The starting design is a 91-residue minibinder that lays its second helix across a largely helical face of the bacterial ribonuclease VapC.

Target sequence: MILVDSSVWIDYFRGTATVQTEKLDGLLGREPLAIGDLILAEVLQGFASDRDFRQAQKLLDSLEVIDLGGRDIAIKAAKNFRALRALGITVRKTIDTIIATRCIESGYTLLHCDRDFEPFVAYLGLRSAVQGI

Starting binder: QLRNINFEEDLQDIIDSEPDSPESSAFFRRRAILVFRFLMYSPEGGGNLELNERFREIKARDGIADPAEIEREYKELARDYLADIRRRKRQ

Structure prediction before any mutation:
Amino acid sequence: MILVDSSVWIDYFRGTATVQTEKLDGLLGREPLAIGDLILAEVLQGFASDRDFRQAQKLLDSLEVIDLGGRDIAIKAAKNFRALRALGITVRKTIDTIIATRCIESGYTLLHCDRDFEPFVAYLGLRSAVQGI
Amino acid sequence: QLRNINFEEDLQDIIDSEPDSPESSAFFRRRAILVFRFLMYSPEGGGNLELNERFREIKARDGIADPAEIEREYKELARDYLADIRRRKRQ
Repeated sequence: MILVDSSVWIDYFRGTATVQTEKLDGLLGREPLAIGDLILAEVLQGFASDRDFRQAQKLLDSLEVIDLGGRDIAIKAAKNFRALRALGITVRKTIDTIIATRCIESGYTLLHCDRDFEPFVAYLGLRSAVQGI
Repeated sequence: QLRNINFEEDLQDIIDSEPDSPESSAFFRRRAILVFRFLMYSPEGGGNLELNERFREIKARDGIADPAEIEREYKELARDYLADIRRRKRQ
């Protein structure tokens, strides 16, 4: 299962060509993809047009929508944040810690383009869909 | 992973779309690509090699050709996919 982060979805819908959006394009219809519930919120909030918002919601609801959070994940995300802070690394967004922790605990590979995930790959066992980014 | 997708409805939505800005045009074209990709790997659309090849040819020019031309071509393709799905259901 590959979970696709918000920034990759946003770049994809804007028509931006990146290594990550090209990877996403190649996975569509061929591989199991998921969108997290909090990721869905981040993507949808970016649509100013009511028409585009409704079309994006309908389209993304056709994917596997998974719960990113919950009590168990919240506690493990806090532990992961504290572990990285002990290494001198502060993750700026709580949502990134939650996303990474869900992927680690559930065995999901993350497709992302945010450097804030790099410490989770390096130290905490997060798997990235695009090597060396 | 397409448990809730209704291809006939999604194809009709493509046909009926009227993007009115560069941003809406980019979203329209990416939405169309996503629908066609899921369709080509589905039982409903996966067997029509001619339409699947037309999709690939249009997509190869997306980002190069005039966006209005690509929009028109995706709508025409959506009409043909929709007709094909409906024809198969009658047989």

Along that helix, binder F27, L34 and F38 meet hydrophobic target residues including F13, L28 and L59. On the flanks, acidic side chains from the first helix pair with target K58, while K59 of the third helix pairs with target D25. Every structure and every shift in binding described here comes from computation, not experiment. Each mutant is made from the best design so far, called the template.

Binder D10, in the first helix, forms a salt bridge with target K58. What is the expected binding outcome of D10L?

Probably improved binding. The leucine gives up the charge pair and rests against K58. Binder E9 and D13 already offer that lysine negative charge, so an uncharged neighbor for its hydrocarbon stem may be more useful. D10L enters the template.

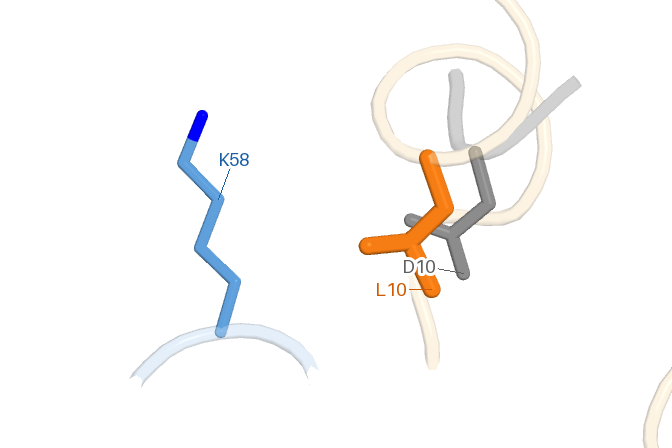
D10L beside target K58, with the old side chain in gray, the new one in orange and the target in blue. Dashes in these pictures mark polar contacts in a single prediction; a bond that most other predictions lack is treated as absent in the text.

Binder L2, in a loop, only grazes target S62, while binder R30, in the second helix, lies against target Y12, F13 and G15. Would L2S with R30V hurt how this binder sticks?

Yes, the pair is predicted to hurt badly. S2 has no steady partner, V30 keeps Y12 and F13 but loses G15, and a backbone hydrogen bond between binder F27 and target F13 disappears. Position 30 is the likelier cause given its closer contact, though the edits are not separated.

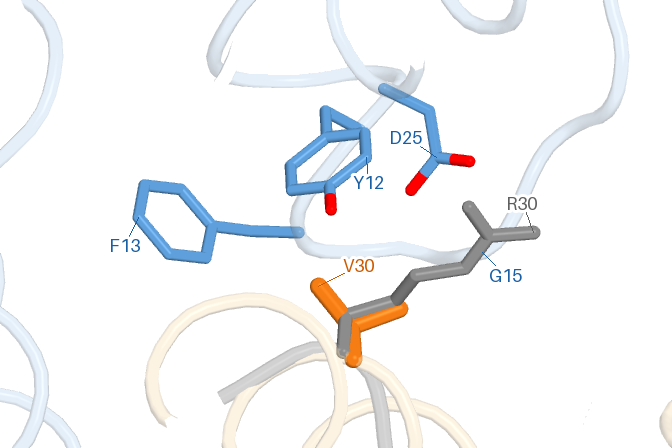
R30V with target Y12, F13, G15 and D25.

Binder D13, in the first helix, touches target Q55 and pairs with target K58, and binder K59 pairs with target D25. Do D13S and K59H make this a better binder?

No, a far worse one by prediction. S13 hardly reaches Q55, H59 hardly reaches D25, and the backbone bond from binder F27 to target F13 is lost again. Removing charge pairs on both flanks may loosen the whole fit, but this mutant cannot show which matters more.

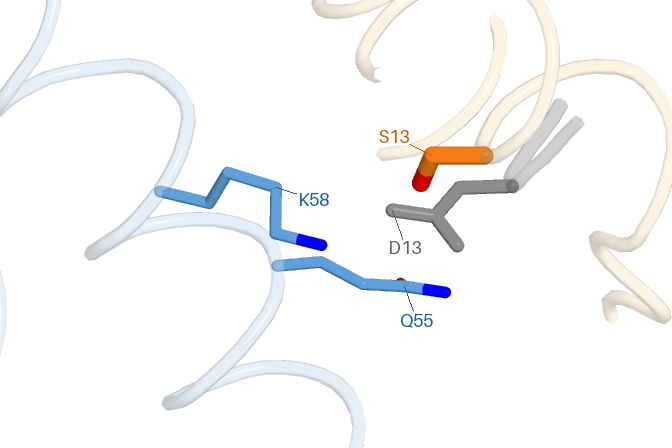
D13S with target Q55 and K58.

In the second helix, binder L34 contacts target F13, L28 and L59. Binder R37 leans on L28 and holds target D25 by a salt bridge and a hydrogen bond to its backbone. Do L34F and R37N compromise binding relative to the template?

No, they are a predicted improvement. F34 spans target W9, L28, L59 and L63, while N37 hydrogen-bonds to both the side chain and backbone of D25 and stays against L28. Binder R30 gains hydrogen bonds to the backbone of target Y12 and G15. The larger ring plausibly fills the hydrophobic patch better, though either edit could bring the gain. Binder F27 loses its backbone bond here too, so that loss alone is unlikely to explain the earlier setbacks. Both edits are kept.

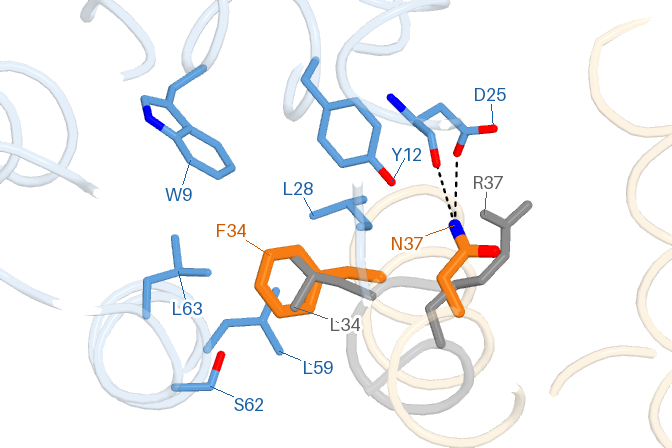
L34F and R37N among target W9, Y12, D25, L28, L59, S62 and L63.

Binder loop residue R3 touches target D61 and S62 and hydrogen-bonds to the D61 backbone. Binder E18, in another loop, just brushes target R51. Do R3K and E18F render the binder less effective?

No, it is computed to be about equally effective, and the template stands. K3 bonds to the backbone of target D61 and L63, and F18 remains at the fringe of R51. Lysine seems an adequate substitute for arginine, while the ring finds little to cover.

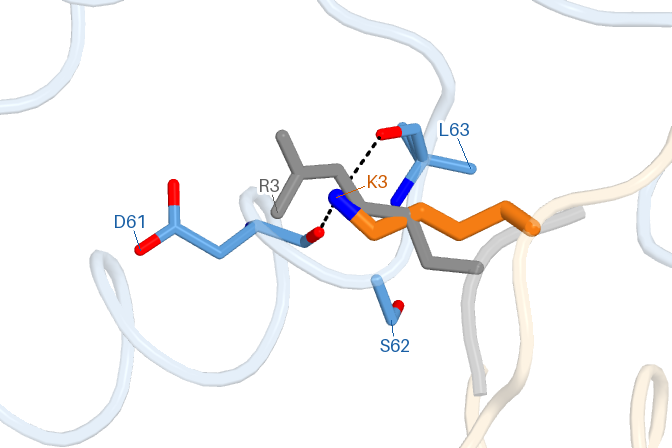
R3K with target D61, S62 and L63.

Binder N37 bonds to target D25, and its neighbor F38 covers target L28, G29 and L63. What is the expected outcome of N37Q with F38L?

Probably unchanged binding, so the template stays as it is. Q37 bonds to the backbone of D25 and L28, and L38 touches only L28. Either the ring's wider reach adds little, or the new hydrogen bonding offsets its loss.

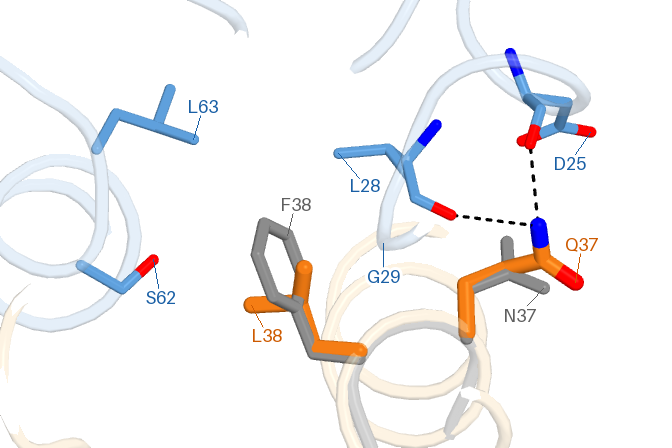
N37Q and F38L with target D25, L28, G29, S62 and L63.

Binder R30 now lies along target Y12, F13 and G15 and hydrogen-bonds to the backbone of Y12 and G15. Would R30L hurt the binder's hold?

Yes, it is predicted to hurt severely. L30 still meets Y12 and G15, but the hydrogen bonds and the F13 contact are gone, and binder R3 lets go of target D61. This lone edit shows that position 30 matters. Leucine apparently replaces neither the arginine's polar tip nor its fit against F13.

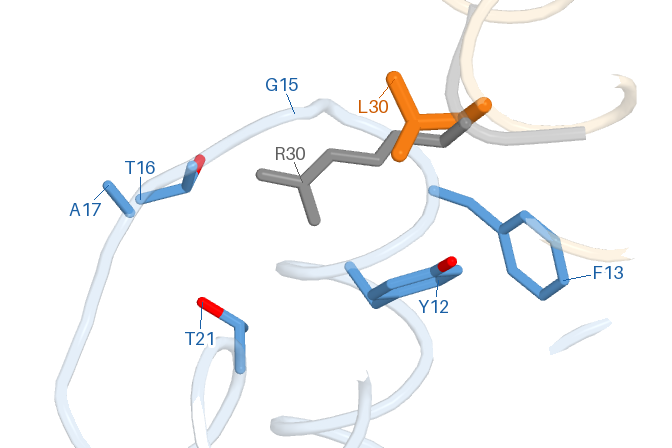
R30L with target Y12, F13, G15, T16, A17 and T21.

Binder E9, in the first helix, lies against target K58 and forms a salt bridge with it, while binder R30 holds the stretch around target Y12. Do E9D and R30P make a better binder?

No, it is modelled as much the same, and neither edit is kept. D9 preserves the salt bridge. P30 loses the hydrogen bonds but touches target Y12 and F13, as binder F34 now does too, and binder S24 bonds to target D52. These contacts may compensate, but they do not fully explain why proline, usually awkward in a helix, is tolerated where leucine is not.

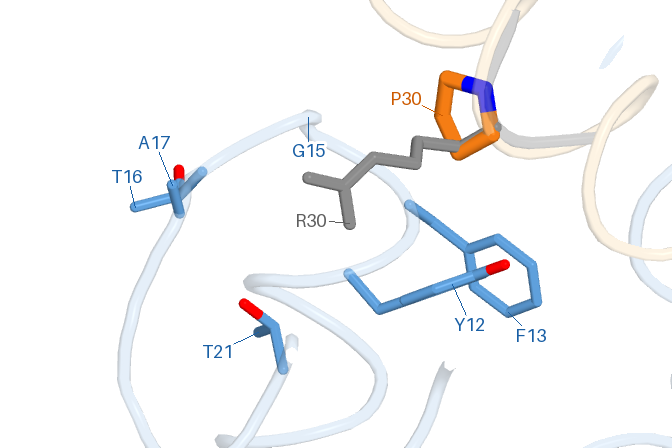
R30P with target Y12, F13, G15, T16, A17 and T21.

Binder I33, in the second helix, only skims target Y12 and D25, and binder F38 covers target L28, G29 and L63. Do I33H and F38L compromise binding?

No, they are computed to improve it, and both join the template. H33 is still a marginal contact, and L38 meets only L28. Nearby, binder R30 gains a salt bridge with target E22 and shifts a hydrogen bond from the backbone of target G15 to that of T16, while binder F34 gains target F13. The benefit may therefore be indirect, with the neighbors settling more snugly.

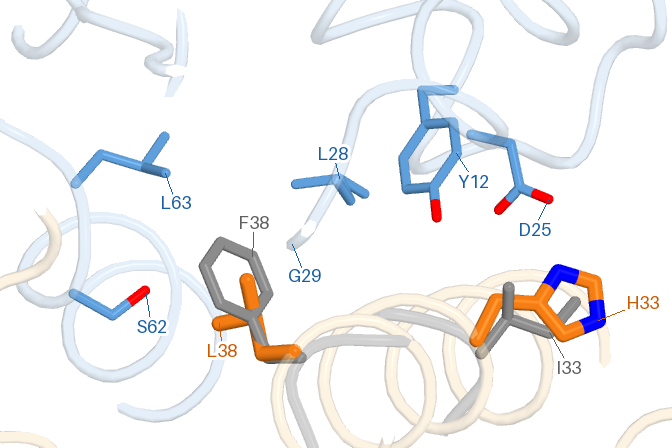
F38L and I33H with target Y12, D25, L28, G29, S62 and L63.

Binder loop residue I5 touches target S62. Binder R31, in the second helix, lies against target Q55 and L59 and hydrogen-bonds to Q55. Do I5V and R31S leave the binder less effective?

No, it should be about equally effective, and the template is unchanged. V5 keeps S62, S31 scarcely reaches either former partner, and binder D13 loses its hydrogen bond to Q55. Hydrogen bonding to that glutamine appears to be worth little.

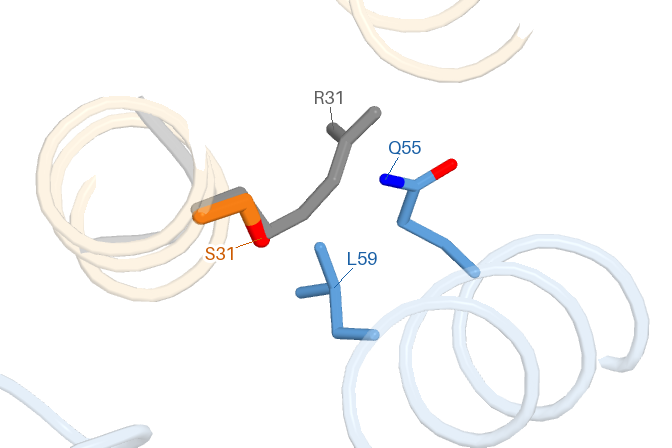
R31S with target Q55 and L59.

In this template, binder R3 bonds to the backbone of target D61, and binder L10 only brushes target K58 and L59. What outcome is expected from R3S with L10Y?

Probably unchanged binding, so neither is adopted. S3 loses steady contact, whereas Y10 bonds to the K58 backbone and lies against target K58, L59 and S62. A gain may cancel a loss, or both may be minor.

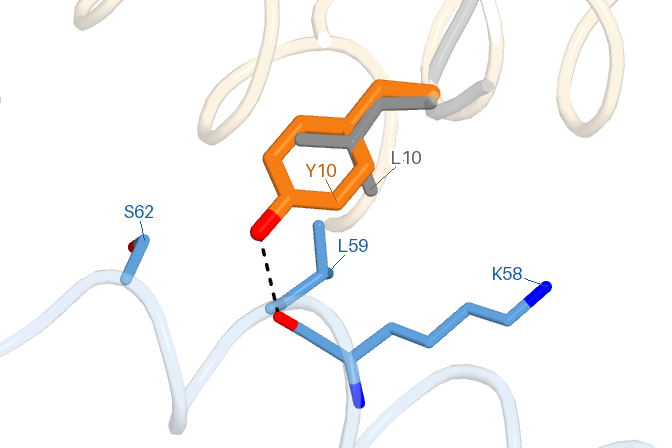
L10Y with target K58, L59 and S62.

Binder D13 hydrogen-bonds to target Q55 and pairs with target K58, while binder V35, in the second helix, grazes target L59. Would D13E with V35L hurt binding?

No, the prediction shows no real effect, and the template stands. E13 keeps the salt bridge but leaves Q55, binder R31 also loses its bond to Q55, and L35 finds no steady partner. Once again, those hydrogen bonds look dispensable.

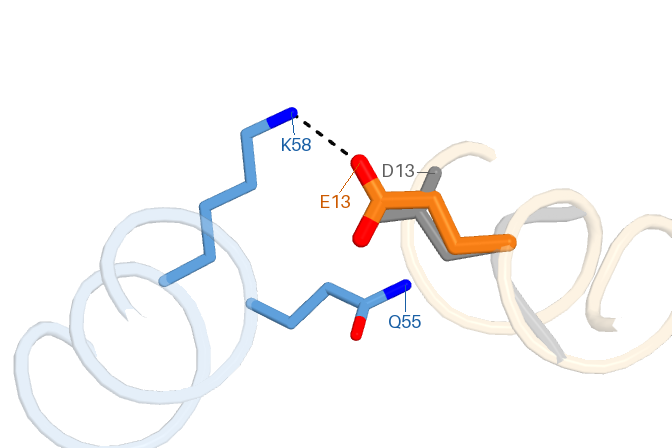
D13E with target Q55 and K58.

Binder F34 sits among target W9, F13, L28, L59 and L63, with binder L38 alongside on L28. Do F34N and L38F make a better binder?

No, a far worse one is predicted. The mutant cannot be placed reliably on the target, so its contacts are unknown. Earlier templates carry F38 comfortably, which points toward F34N: a small polar amide is a poor match for a hydrophobic patch.

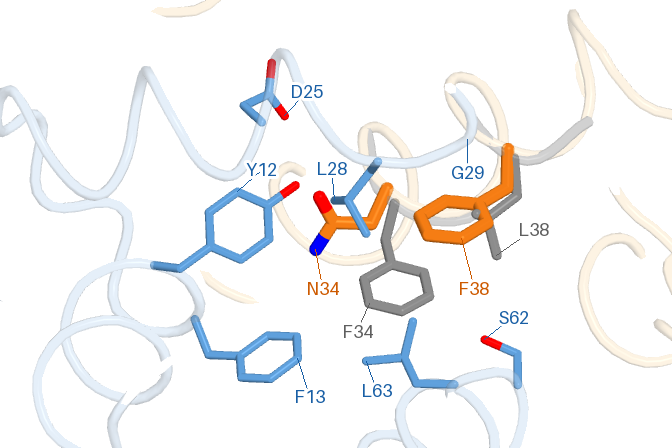
F34N and L38F, with the mutant laid onto the template's pose, near target Y12, F13, D25, L28, G29, S62 and L63.

Binder L2, near the chain's start, makes only glancing contact with target S62. Does L2F compromise binding relative to the template?

No, it is expected to match the template, which keeps L2. The phenylalanine makes no lasting contact, so its extra surface presumably goes unused.

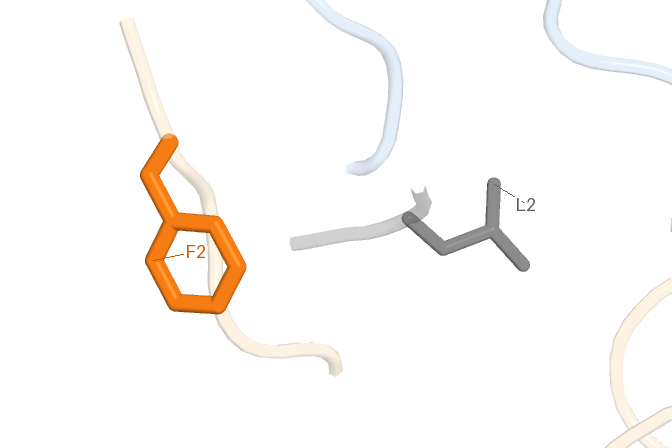
L2F, with the old binder laid onto the new pose and no target residue near enough to draw.

Binder R30 touches target Y12 and F13, bonds to the backbone of target Y12 and T16, and pairs with target E22. Binder N37 bonds to target D25 and touches target L28. Do R30Y and N37Y render the binder less effective?

Yes, much less effective by prediction. Y30 rests on target Y12 and G15, and Y37 on D25 and L28, but neither keeps the polar bonds. Binder F34 also loses F13. The bulky rings may sacrifice those bonds while disturbing the central fit, though their shares cannot be separated.

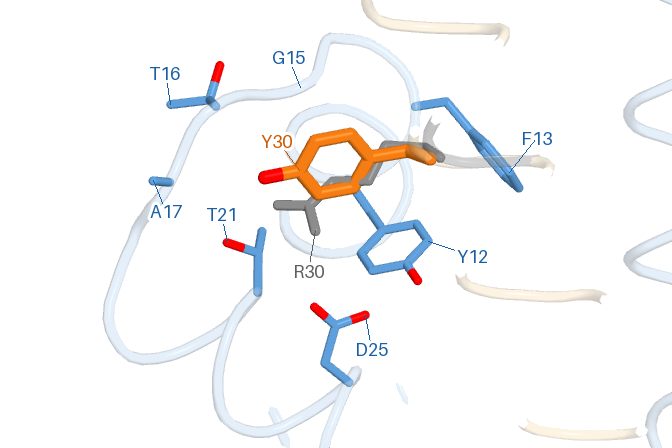
R30Y with target Y12, F13, G15, T16, A17, T21 and D25.

Binder I5 contacts target S62, and binder M40, in the second helix, has no steady target partner. What is the expected outcome of I5V with M40K?

Probably unchanged binding, and neither edit is retained. V5 still reaches S62, and K40 stays out of contact. The edits seem to leave the interface essentially intact.

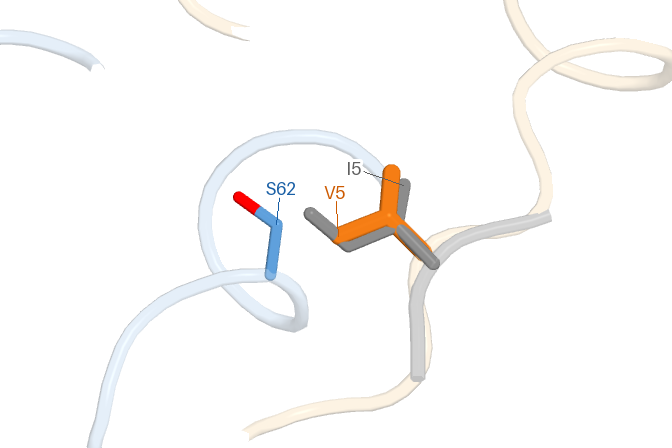
I5V beside target S62.

Binder E9 pairs with target K58, and binder F34 occupies the patch formed by target W9, F13, L28, L59 and L63. Would E9A with F34H hurt how the binder sticks?

Yes, a large loss is predicted. A9 loses touch with the target. H34 keeps W9, L28 and L59 and hydrogen-bonds to target S62 and the L59 backbone, but gives up F13 and L63. The new bonds may not repay the cost of burying a polar ring, and the missing salt bridge could contribute as well.

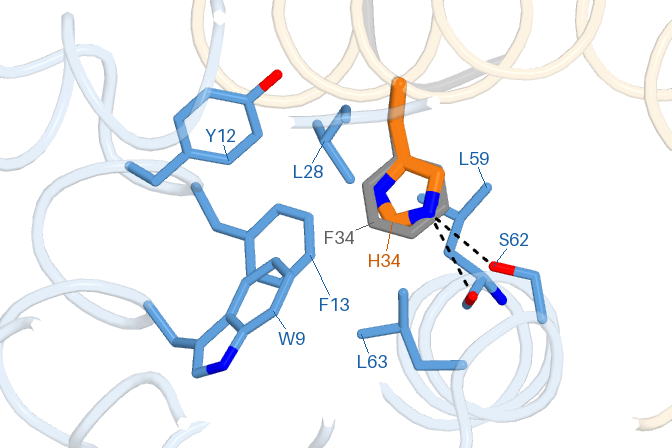
F34H among target W9, Y12, F13, L28, L59, S62 and L63.

Binder I5 touches target S62, while binder F27, early in the second helix, nestles among target F13, F47, D52, Q55 and A56. Do I5H and F27K make a better binder?

No, it is modelled as a worse one. H5 keeps S62, but K27 trades the ring's contacts for a touch on target R14 and a salt bridge with D52. Binder R30 also loses F13. F27K is the likelier cause, since a charge pair seldom repays the loss of a well-enclosed ring.

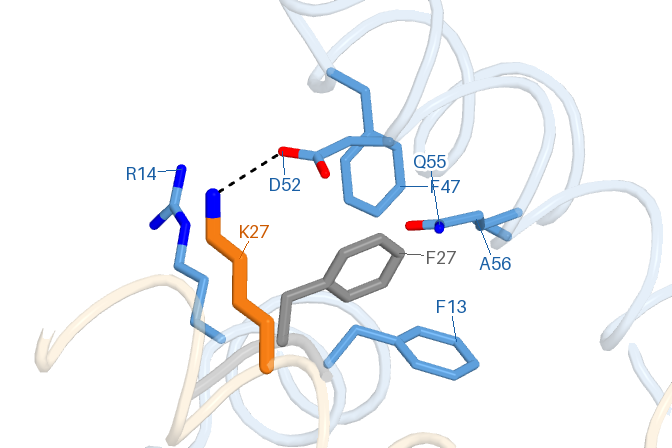
F27K with target F13, R14, F47, D52, Q55 and A56.

Binder D13 engages target Q55 and K58, and binder V35 sits just at the edge of target L59. Do D13N and V35T compromise binding?

No, the mutant is predicted to match the template, which stays. N13 only grazes K58, T35 remains marginal, and binder L10 settles against L59. The charge at position 13 thus seems optional, hinting that K59H drives the loss in the D13S and K59H mutant, although serine and asparagine need not behave alike.

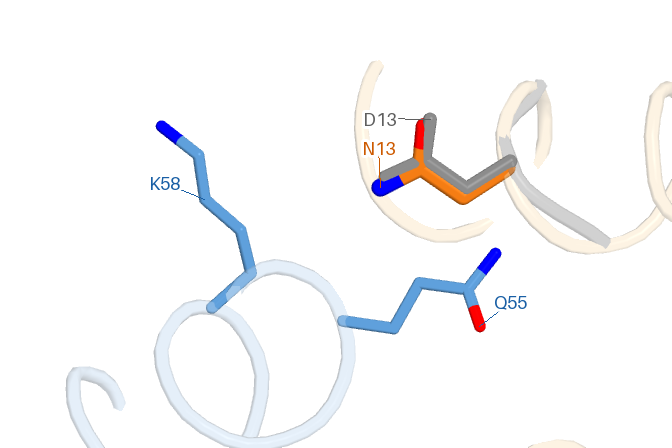
D13N with target Q55 and K58.

The best design overall carries D10L, I33H, L34F, R37N and F38L. It is predicted to bind far better than the start, and its interface is modelled with confidence.

Its sequence: QLRNINFEELLQDIIDSEPDSPESSAFFRRRAHFVFNLLMYSPEGGGNLELNERFREIKARDGIADPAEIEREYKELARDYLADIRRRKRQ

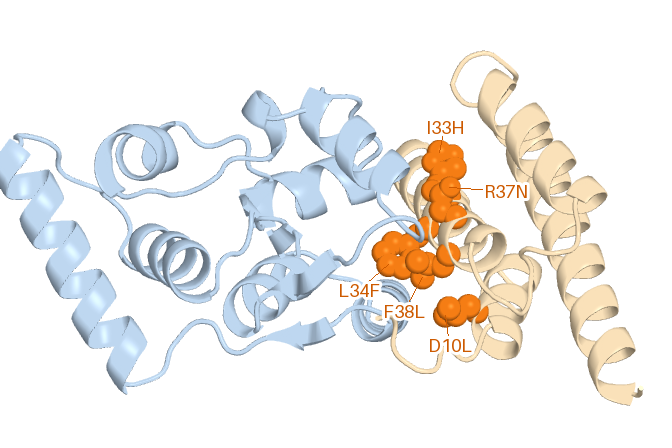
The whole final complex, with the target in pale blue, the binder in pale orange and the side chains that differ from the start as orange spheres.

Against VapC, the predictions favor a helix with phenylalanines at binder positions 27 and 34, the first beside target F13 and F47 and the second amid target W9, F13, L28, L59 and L63. At binder position 30 they favor arginine, which reaches target E22 and the backbone around target Y12. Proline is the only replacement tried there that holds level, and it comes paired with E9D. Target D25 is well served by an amide at binder position 37 and, probably, lysine at 59.

Around this core, the predictions prefer leucine to aspartate at binder position 10 and favor H33 with L38 as a pair. An acid at 9 is prudent to keep, while positions 3, 5, 13, 31, 35 and 40 show room for variation. The changes to avoid are polar or charged side chains at 27 and 34, leucine and probably valine or tyrosine at 30, and removing the charges at binder positions 13 and 59 together.